Nanobody substitutions against a bacterial acyl-CoA thioesterase

The target, a bacterial acyl-CoA thioesterase: MKSPIYSHKIKTRYAETDKMGFIHHSVYLIYLEEARTLLWESIGYPYYKMEEEGYFVVVLSTNLEYKKPSFYGDILRIDILKIEDNGITFDYYYSIYNETKNYLSVFAKTRHAFLNSEKKLIRIPKNINEIVKKFI

The starting nanobody, numbered sequentially along the chain: QVQLQESGGGLVQPGGSLRLSCIASGRTFLVRRYGWFRQVPGKERTFVSGILYLSETKYYVNSVKGRFTISRDRAKNTVYLQMNSLKPEDTAVYYCAAPLVGEFYRYWGQGTQVTVSS

Predicted structure:
Amino acid sequence: MKSPIYSHKIKTRYAETDKMGFIHHSVYLIYLEEARTLLWESIGYPYYKMEEEGYFVVVLSTNLEYKKPSFYGDILRIDILKIEDNGITFDYYYSIYNETKNYLSVFAKTRHAFLNSEKKLIRIPKNINEIVKKFI
Amino acid sequence: QVQLQESGGGLVQPGGSLRLSCIASGRTFLVRRYGWFRQVPGKERTFVSGILYLSETKYYVNSVKGRFTISRDRAKNTVYLQMNSLKPEDTAVYYCAAPLVGEFYRYWGQGTQVTVSS
């Protein structure tokens, strides 16, 4: 049980909720994407730089387990717990903690791959793989 | 499908300012971030600035940091690029772009010309 690789906090907004005040289940995917994007920015290797170098990240699958709902005005902490290299694919593991109500809200996993500029599947670029290995 | 339309380009003297706008329409709930790119004739488009949809975290290439500011108006589905202290090297066609989740920047506007000259 190690410290998360990266943590990102967000305050939920009214537009993100349904009529019962629950954060819509699909909005959590956006929180996960923002956490990934901010992680790579914090490392100094943002996605737009990868794309300029001809490396394009795509999402292959997502899995979310909704343990407890979150509501308008809650403070959520999105933790990236682990990055797992599977060769051609790599996975992020996440938790979303509701800091306002003090409970675990969501577990999540996303699976990714790289494409080159010709939209062909490639293995993780070597320079990027060196960075990912630091978070295994 | 998302449609993007830029406006606000024009001719300006060095040191001047312009504000570009990008109005998004269609299935805008699919958009997860917005980016501004620019293209000089004969060159590939290059990234300028981006903004995340929910957190509104902002990105800038080094050559524009401190001079350009990206922002958005959620009610109008509009993204702005405030360009201050403009230089001749900022002359380009500026494009607004948006990716789908898990895809490249797929949706592009038609572009707006910015010309910085005496």

All structures here were computed, and every statement about binding rests on those predictions, with nothing measured.

The first variant changed the nanobody's Arg32 to Met in CDR1 and Gly102 to Asn in CDR3. Predicted binding was reduced. Arg32 had rested against the target's Ile30 and Glu33, while Gly102 only grazed a target strand at Val57 to Val59. Removing a positive charge beside a glutamate may have hurt, but the variant could not be placed reliably enough to tell. The starting design remained the parent.

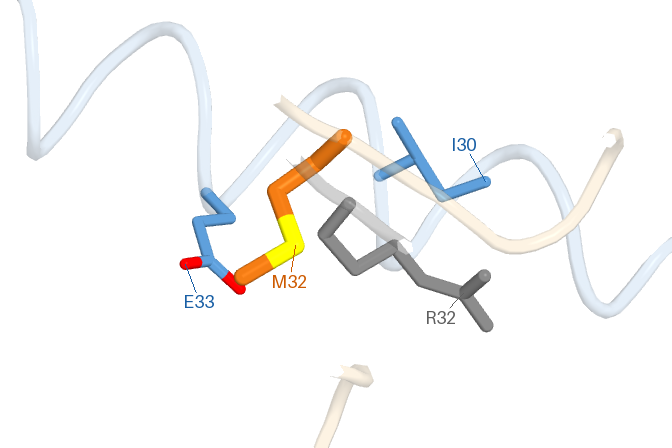
Arg32 to Met near the target's Ile30 and Glu33, with the old side chain gray, the new one orange and target residues blue. These views use one predicted model apiece and draw its polar contacts as dashes; a bond that most other predictions lack is treated as absent in the text.

In CDR2, Tyr53 to His, Leu54 to His and Ser55 to Ala together came out behind in the prediction and were dropped. Leu54 had packed against the target's Glu16, Ile30 and Tyr31, and Ser55 had hydrogen-bonded to the target's Glu34 through both backbone and side chain. Histidine is more polar than leucine and alanine has no hydroxyl, so either could have loosened the loop, though no dependable pose emerged.

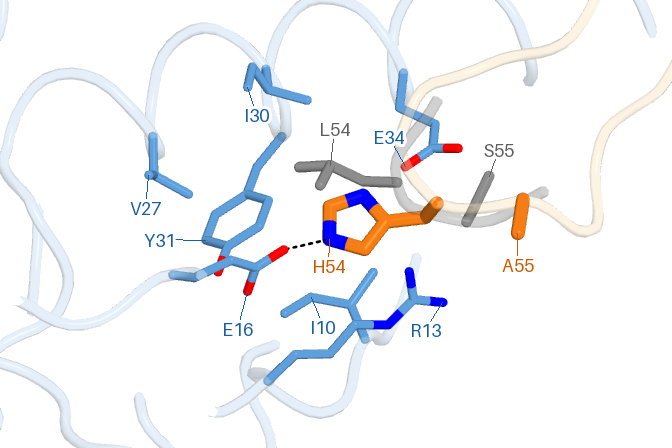
Leu54 to His and Ser55 to Ala, with target residues including Ile30, Tyr31 and Glu34.

A variant combining Thr57 to Ile, Pro99 to Leu and Tyr105 to Gly was less likely to bind, by the model, so the parent stood. Thr57 had lain against the target's Leu38, Pro99 had no consistent partner, and Tyr105 only brushed the target's Glu51. The new complex was uncertain, and these sparse contacts do not explain the loss.

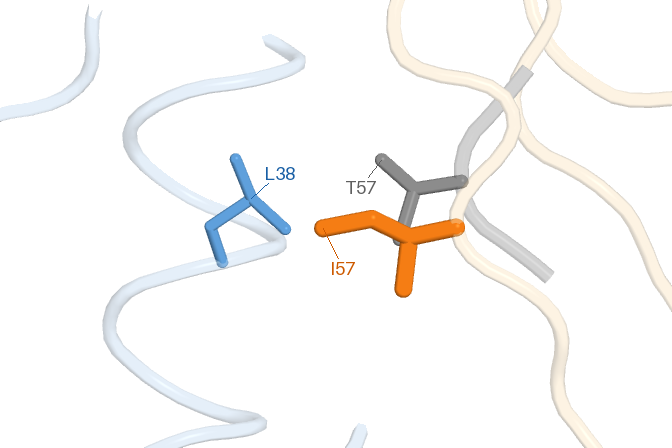
Thr57 to Ile beside the target's Leu38.

Arg32 to Tyr with Gly102 to Met was predicted to be deleterious and was set aside. Both put bulky, uncharged side chains near the target, the first by Ile30 and Glu33 and the second by the strand around Val59. Without a trustworthy pose, neither could be singled out.

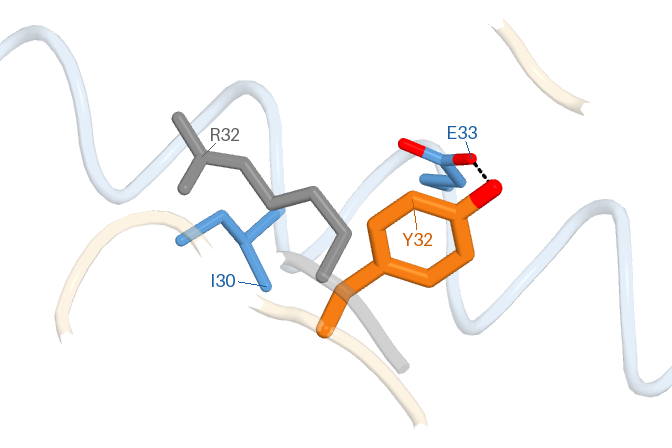
Arg32 to Tyr beside the target's Ile30 and Glu33.

Leu54 to Phe with Phe104 to Leu also fell behind the parent in the prediction, again with no clear placement. A rigid ring at 54 may have crowded the target's Ile30 and Tyr31. The other substitution removed the ring that had packed against the target's Phe56, Leu115 and Lys119. Neither was kept.

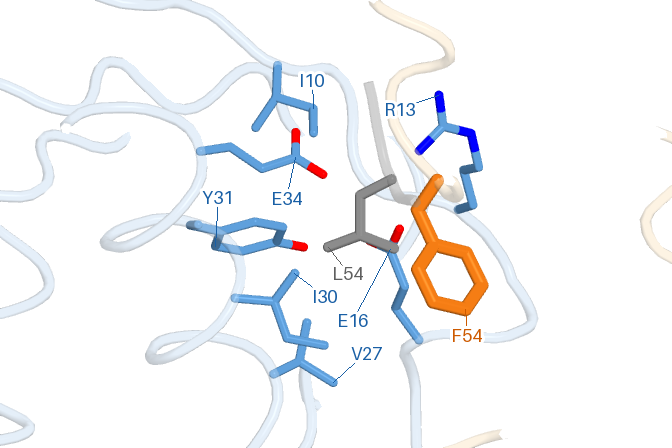
Leu54 to Phe, overlaid on the parent's pose, near the target's Glu16, Ile30 and Tyr31.

With Tyr59 to Phe and Phe104 to Ile, predicted binding improved, and this variant became the parent. Phe59 kept the tyrosine's contact with the target's Glu41 and added Thr37, suggesting that the ring was enough for this helix face. Ile104 gave up the phenylalanine's partners for the target's Val58, a natural match for a branched aliphatic side chain. The nanobody's Leu54 also gained packing against the target's Glu34.

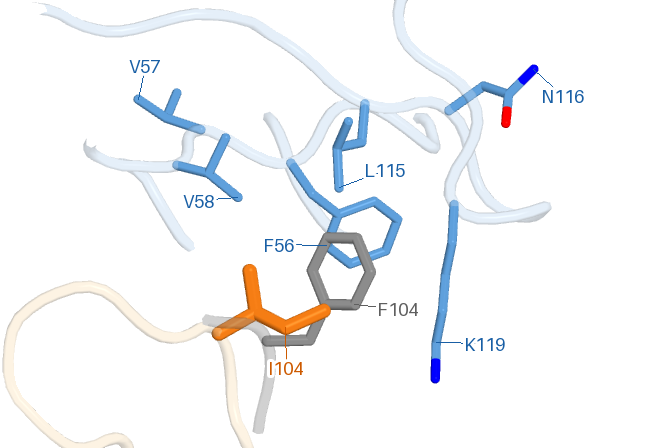
Phe104 to Ile, with target residues including Phe56, Val58, Leu115 and Lys119.

Arg32 to Tyr, Leu54 to Ala and Thr57 to Ile came out ahead in the prediction, and all were carried forward. In the parent, Arg32 had formed a salt bridge with the target's Glu33; tyrosine traded this for packing on both Glu33 and Ile30. Ala54 lost leucine's packing on the target's Glu16, Ile30 and Glu34, but kept Tyr31, reached Ile10 and preserved the backbone hydrogen bonds to Arg13 and Glu34. Ile57 offered the target's Leu38 a more hydrophobic partner. Tyr32 and Ile57 had both appeared in discarded variants, so their value probably depended on the accompanying residues.

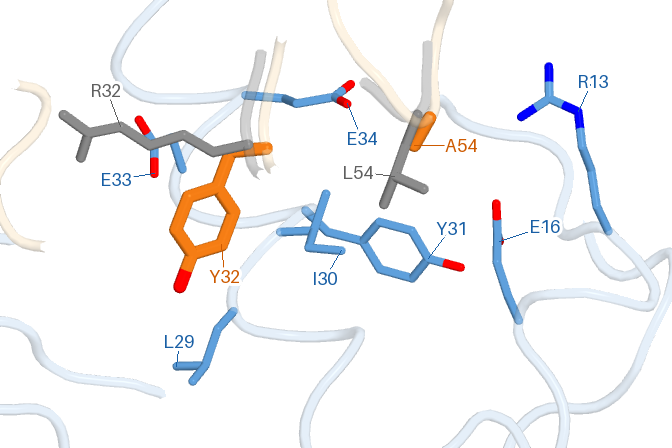
Leu54 to Ala and Arg32 to Tyr, with target residues including Arg13, Ile30, Tyr31, Glu33 and Glu34.

Tyr53 to Ser with Glu56 to Asp was predicted to be beneficial and gave the next parent. Ser53 retained the backbone hydrogen bond to the target's Glu34, although the nanobody's positions 53 and 32 both lost their packing on Ile30. Glu56 had hardly reached the target's Arg13, whereas Asp56 formed a salt bridge with it. The shorter side chain presumably held its carboxylate in a better position.

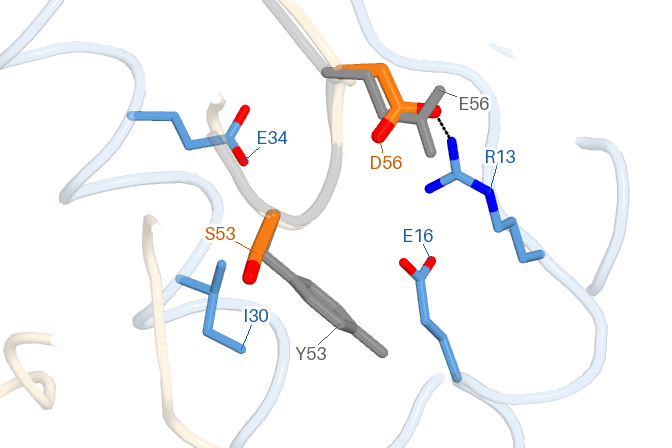
Tyr53 to Ser and Glu56 to Asp, with the target's Arg13, Glu16, Ile30 and Glu34.

Changing Ser53 to Asn and Asp56 to Asn reduced predicted binding, so the parent was retained. Asn53 still made the backbone bond to the target's Glu34, but Asn56 had no stable contact. Asparagine is nearly aspartate's shape without its charge, making the lost salt bridge to the target's Arg13 the likelier cause.

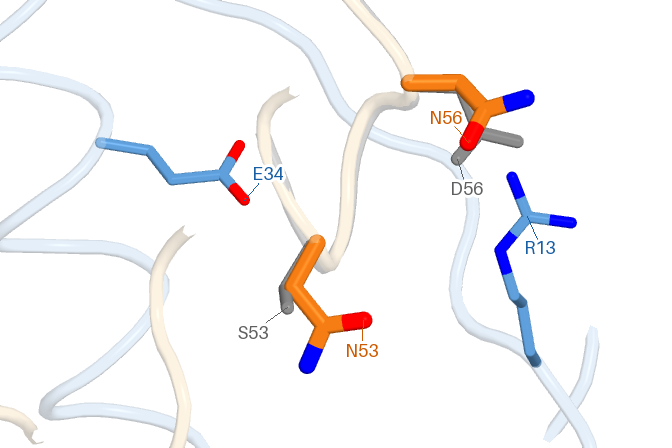
Ser53 to Asn and Asp56 to Asn near the target's Arg13 and Glu34.

Ile57 to Leu with Gly102 to Asp was much less likely to bind, by the model, and was discarded. Leucine kept the hydrophobic character facing the target's Leu38, while aspartate brought a charge close to the target's nonpolar Val59 and acidic Glu33. That makes aspartate the more plausible problem, although the pose was too uncertain to confirm it.

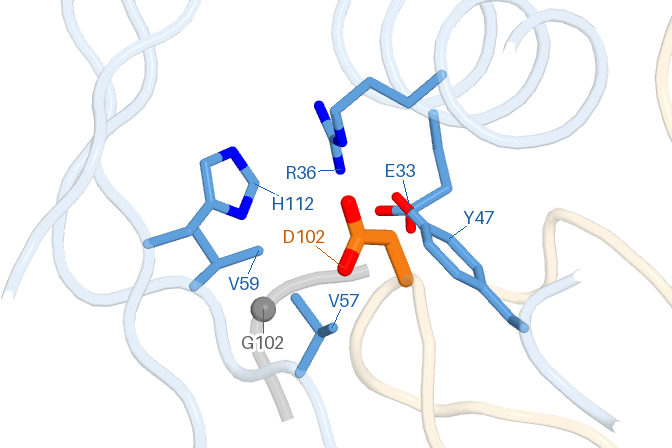
Gly102 to Asp, overlaid on the parent's pose, near the target's Glu33, Arg36, Val57 and Val59.

In CDR3, Pro99 to Lys and Gly102 to Leu improved predicted binding and were adopted. Lys99 formed a salt bridge with the target's Glu51, where proline had contributed no regular contact. Leu102 packed against the target's Leu29 and Val59, which glycine had left largely unused, and the nanobody's Tyr32 regained the target's Ile30. Leucine seems to suit this nonpolar patch, but hydrophobicity may not be the whole story, since the earlier Met102 variant had fallen behind.

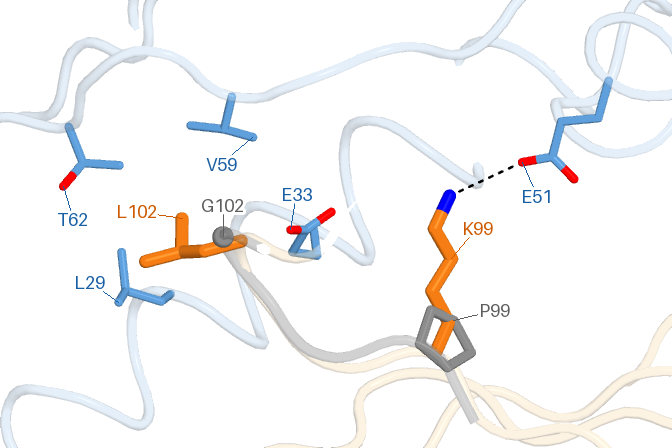
Gly102 to Leu and Pro99 to Lys, with target residues including Leu29, Glu51 and Val59.

Ala54 to Leu with Phe59 to Asn came out far behind in the prediction and was not retained. Leu54 recovered the target's Glu16 and Ile30 but lost Ile10 and the backbone bond to Glu34. Asn59 scarcely met the target's Glu41, where phenylalanine had covered both it and Leu38. The nanobody's Phe29, Tyr32 and Ser53 also lost contacts with the target's Val27, Ile30 and Glu34, respectively, suggesting that the disturbance spread along the interface.

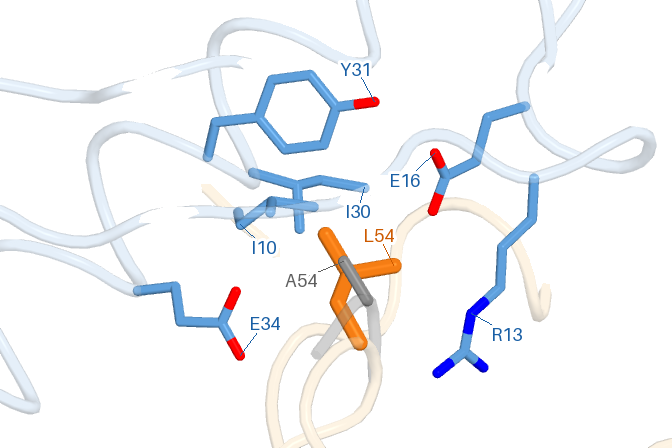
Ala54 to Leu, with target residues including Ile10, Arg13, Ile30, Tyr31 and Glu34.

Lys58 to Pro, Leu100 to Ala and Tyr105 to Gly made a variant more likely to bind, by the model, and it replaced the parent. Positions 58 and 100 had no persistent target contact before or after, and Gly105 gave up tyrosine's packing on the target's Lys119. The contacts do not explain the gain; altered loop conformation is one possibility.

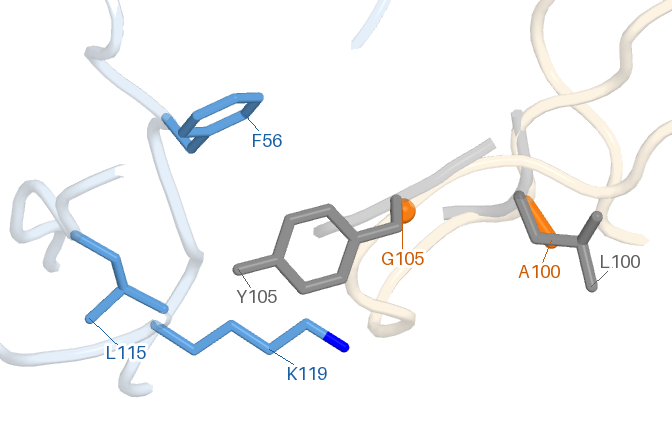
Tyr105 to Gly and Leu100 to Ala, with the target's Phe56, Leu115 and Lys119.

Val31 to Ala with Ser53 to Thr was predicted to be deleterious, leaving the parent in place. Position 31 still only skimmed the target's Ile30, and Thr53 kept the backbone bond to the target's Glu34. The nanobody's Val101 lost its packing on the target's Glu33, hinting at an indirect effect.

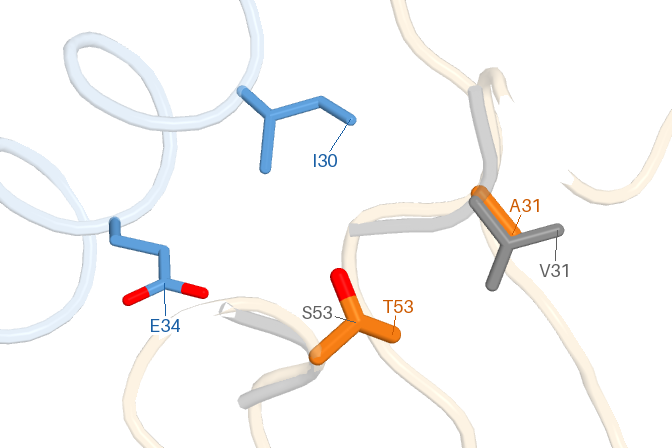
Ser53 to Thr and Val31 to Ala near the target's Ile30 and Glu34.

Ser55 to Glu, Ile57 to Trp and Ile104 to Tyr sharply reduced predicted binding and were rejected. Glu55 put a negative charge where serine had hydrogen-bonded to the target's Glu34, and large rings replaced the isoleucines against the target's Leu38 and Val58. Repulsion and crowding are both plausible, but the model found no convincing pose.

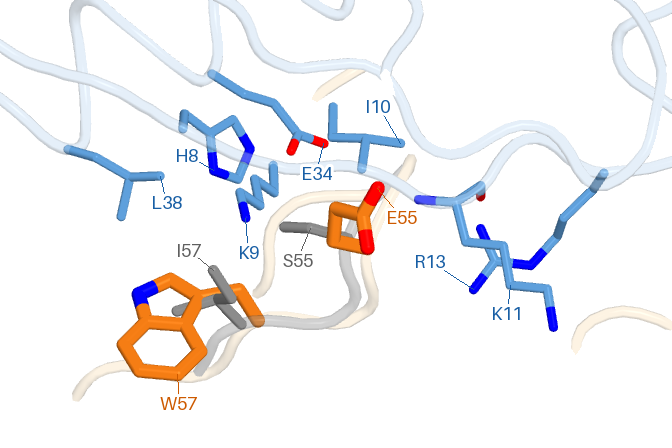
Ser55 to Glu and Ile57 to Trp, overlaid on the parent's pose, with target residues including Arg13, Glu34 and Leu38.

The best design overall was the variant that introduced Pro58, Ala100 and Gly105, which had a confidently modelled interface and far better predicted binding than the start. It also carried Tyr32, Ser53, Ala54, Asp56, Ile57, Phe59, Lys99, Leu102 and Ile104.

Its sequence: QVQLQESGGGLVQPGGSLRLSCIASGRTFLVYRYGWFRQVPGKERTFVSGILSASDIPFYVNSVKGRFTISRDRAKNTVYLQMNSLKPEDTAVYYCAAKAVLEIGRYWGQGTQVTVSS

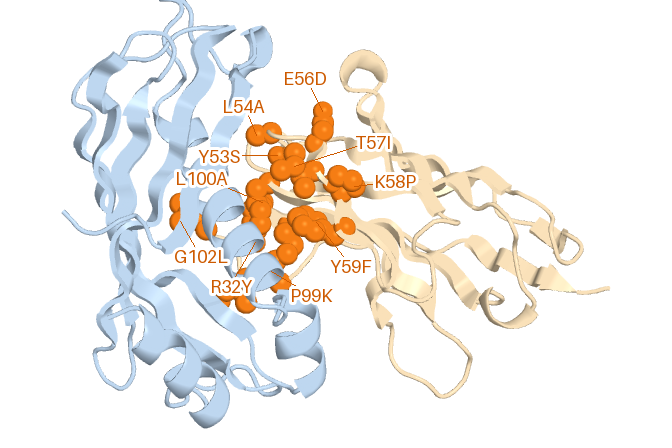
The whole final complex, with the target pale blue, the nanobody pale orange and side chains that differ from the start as orange spheres.

The predictions favor a binder whose CDR2 grips the target's Glu34 through the backbone of residues 53 to 55 and the hydroxyl of Ser55, with small side chains at 53 and 54. Beside that anchor, the nanobody's Leu52, Ile57 and Phe59 give hydrophobic cover to the target helix around Leu38. In CDR1, Phe29 meets the target's His24 and Val27, and Tyr32 packs on Ile30 and hydrogen-bonds to Glu33. CDR3 supplies aliphatic side chains, with Val101 and Leu102 against the target's Leu29 and Ile104 against its Val58. Complementary charges complete the modelled interface: Asp56 for the target's Arg13, Arg33 for its Glu41, and Lys99 and Arg106 for its Glu51.

The predictions argue against acidic residues at binder positions 55 and 102, bulky rings at 54 and 57, neutralizing Asp56, and replacing the ring at 59 with a small polar group. Since no substitution was tried alone, these preferences are inferred from combinations.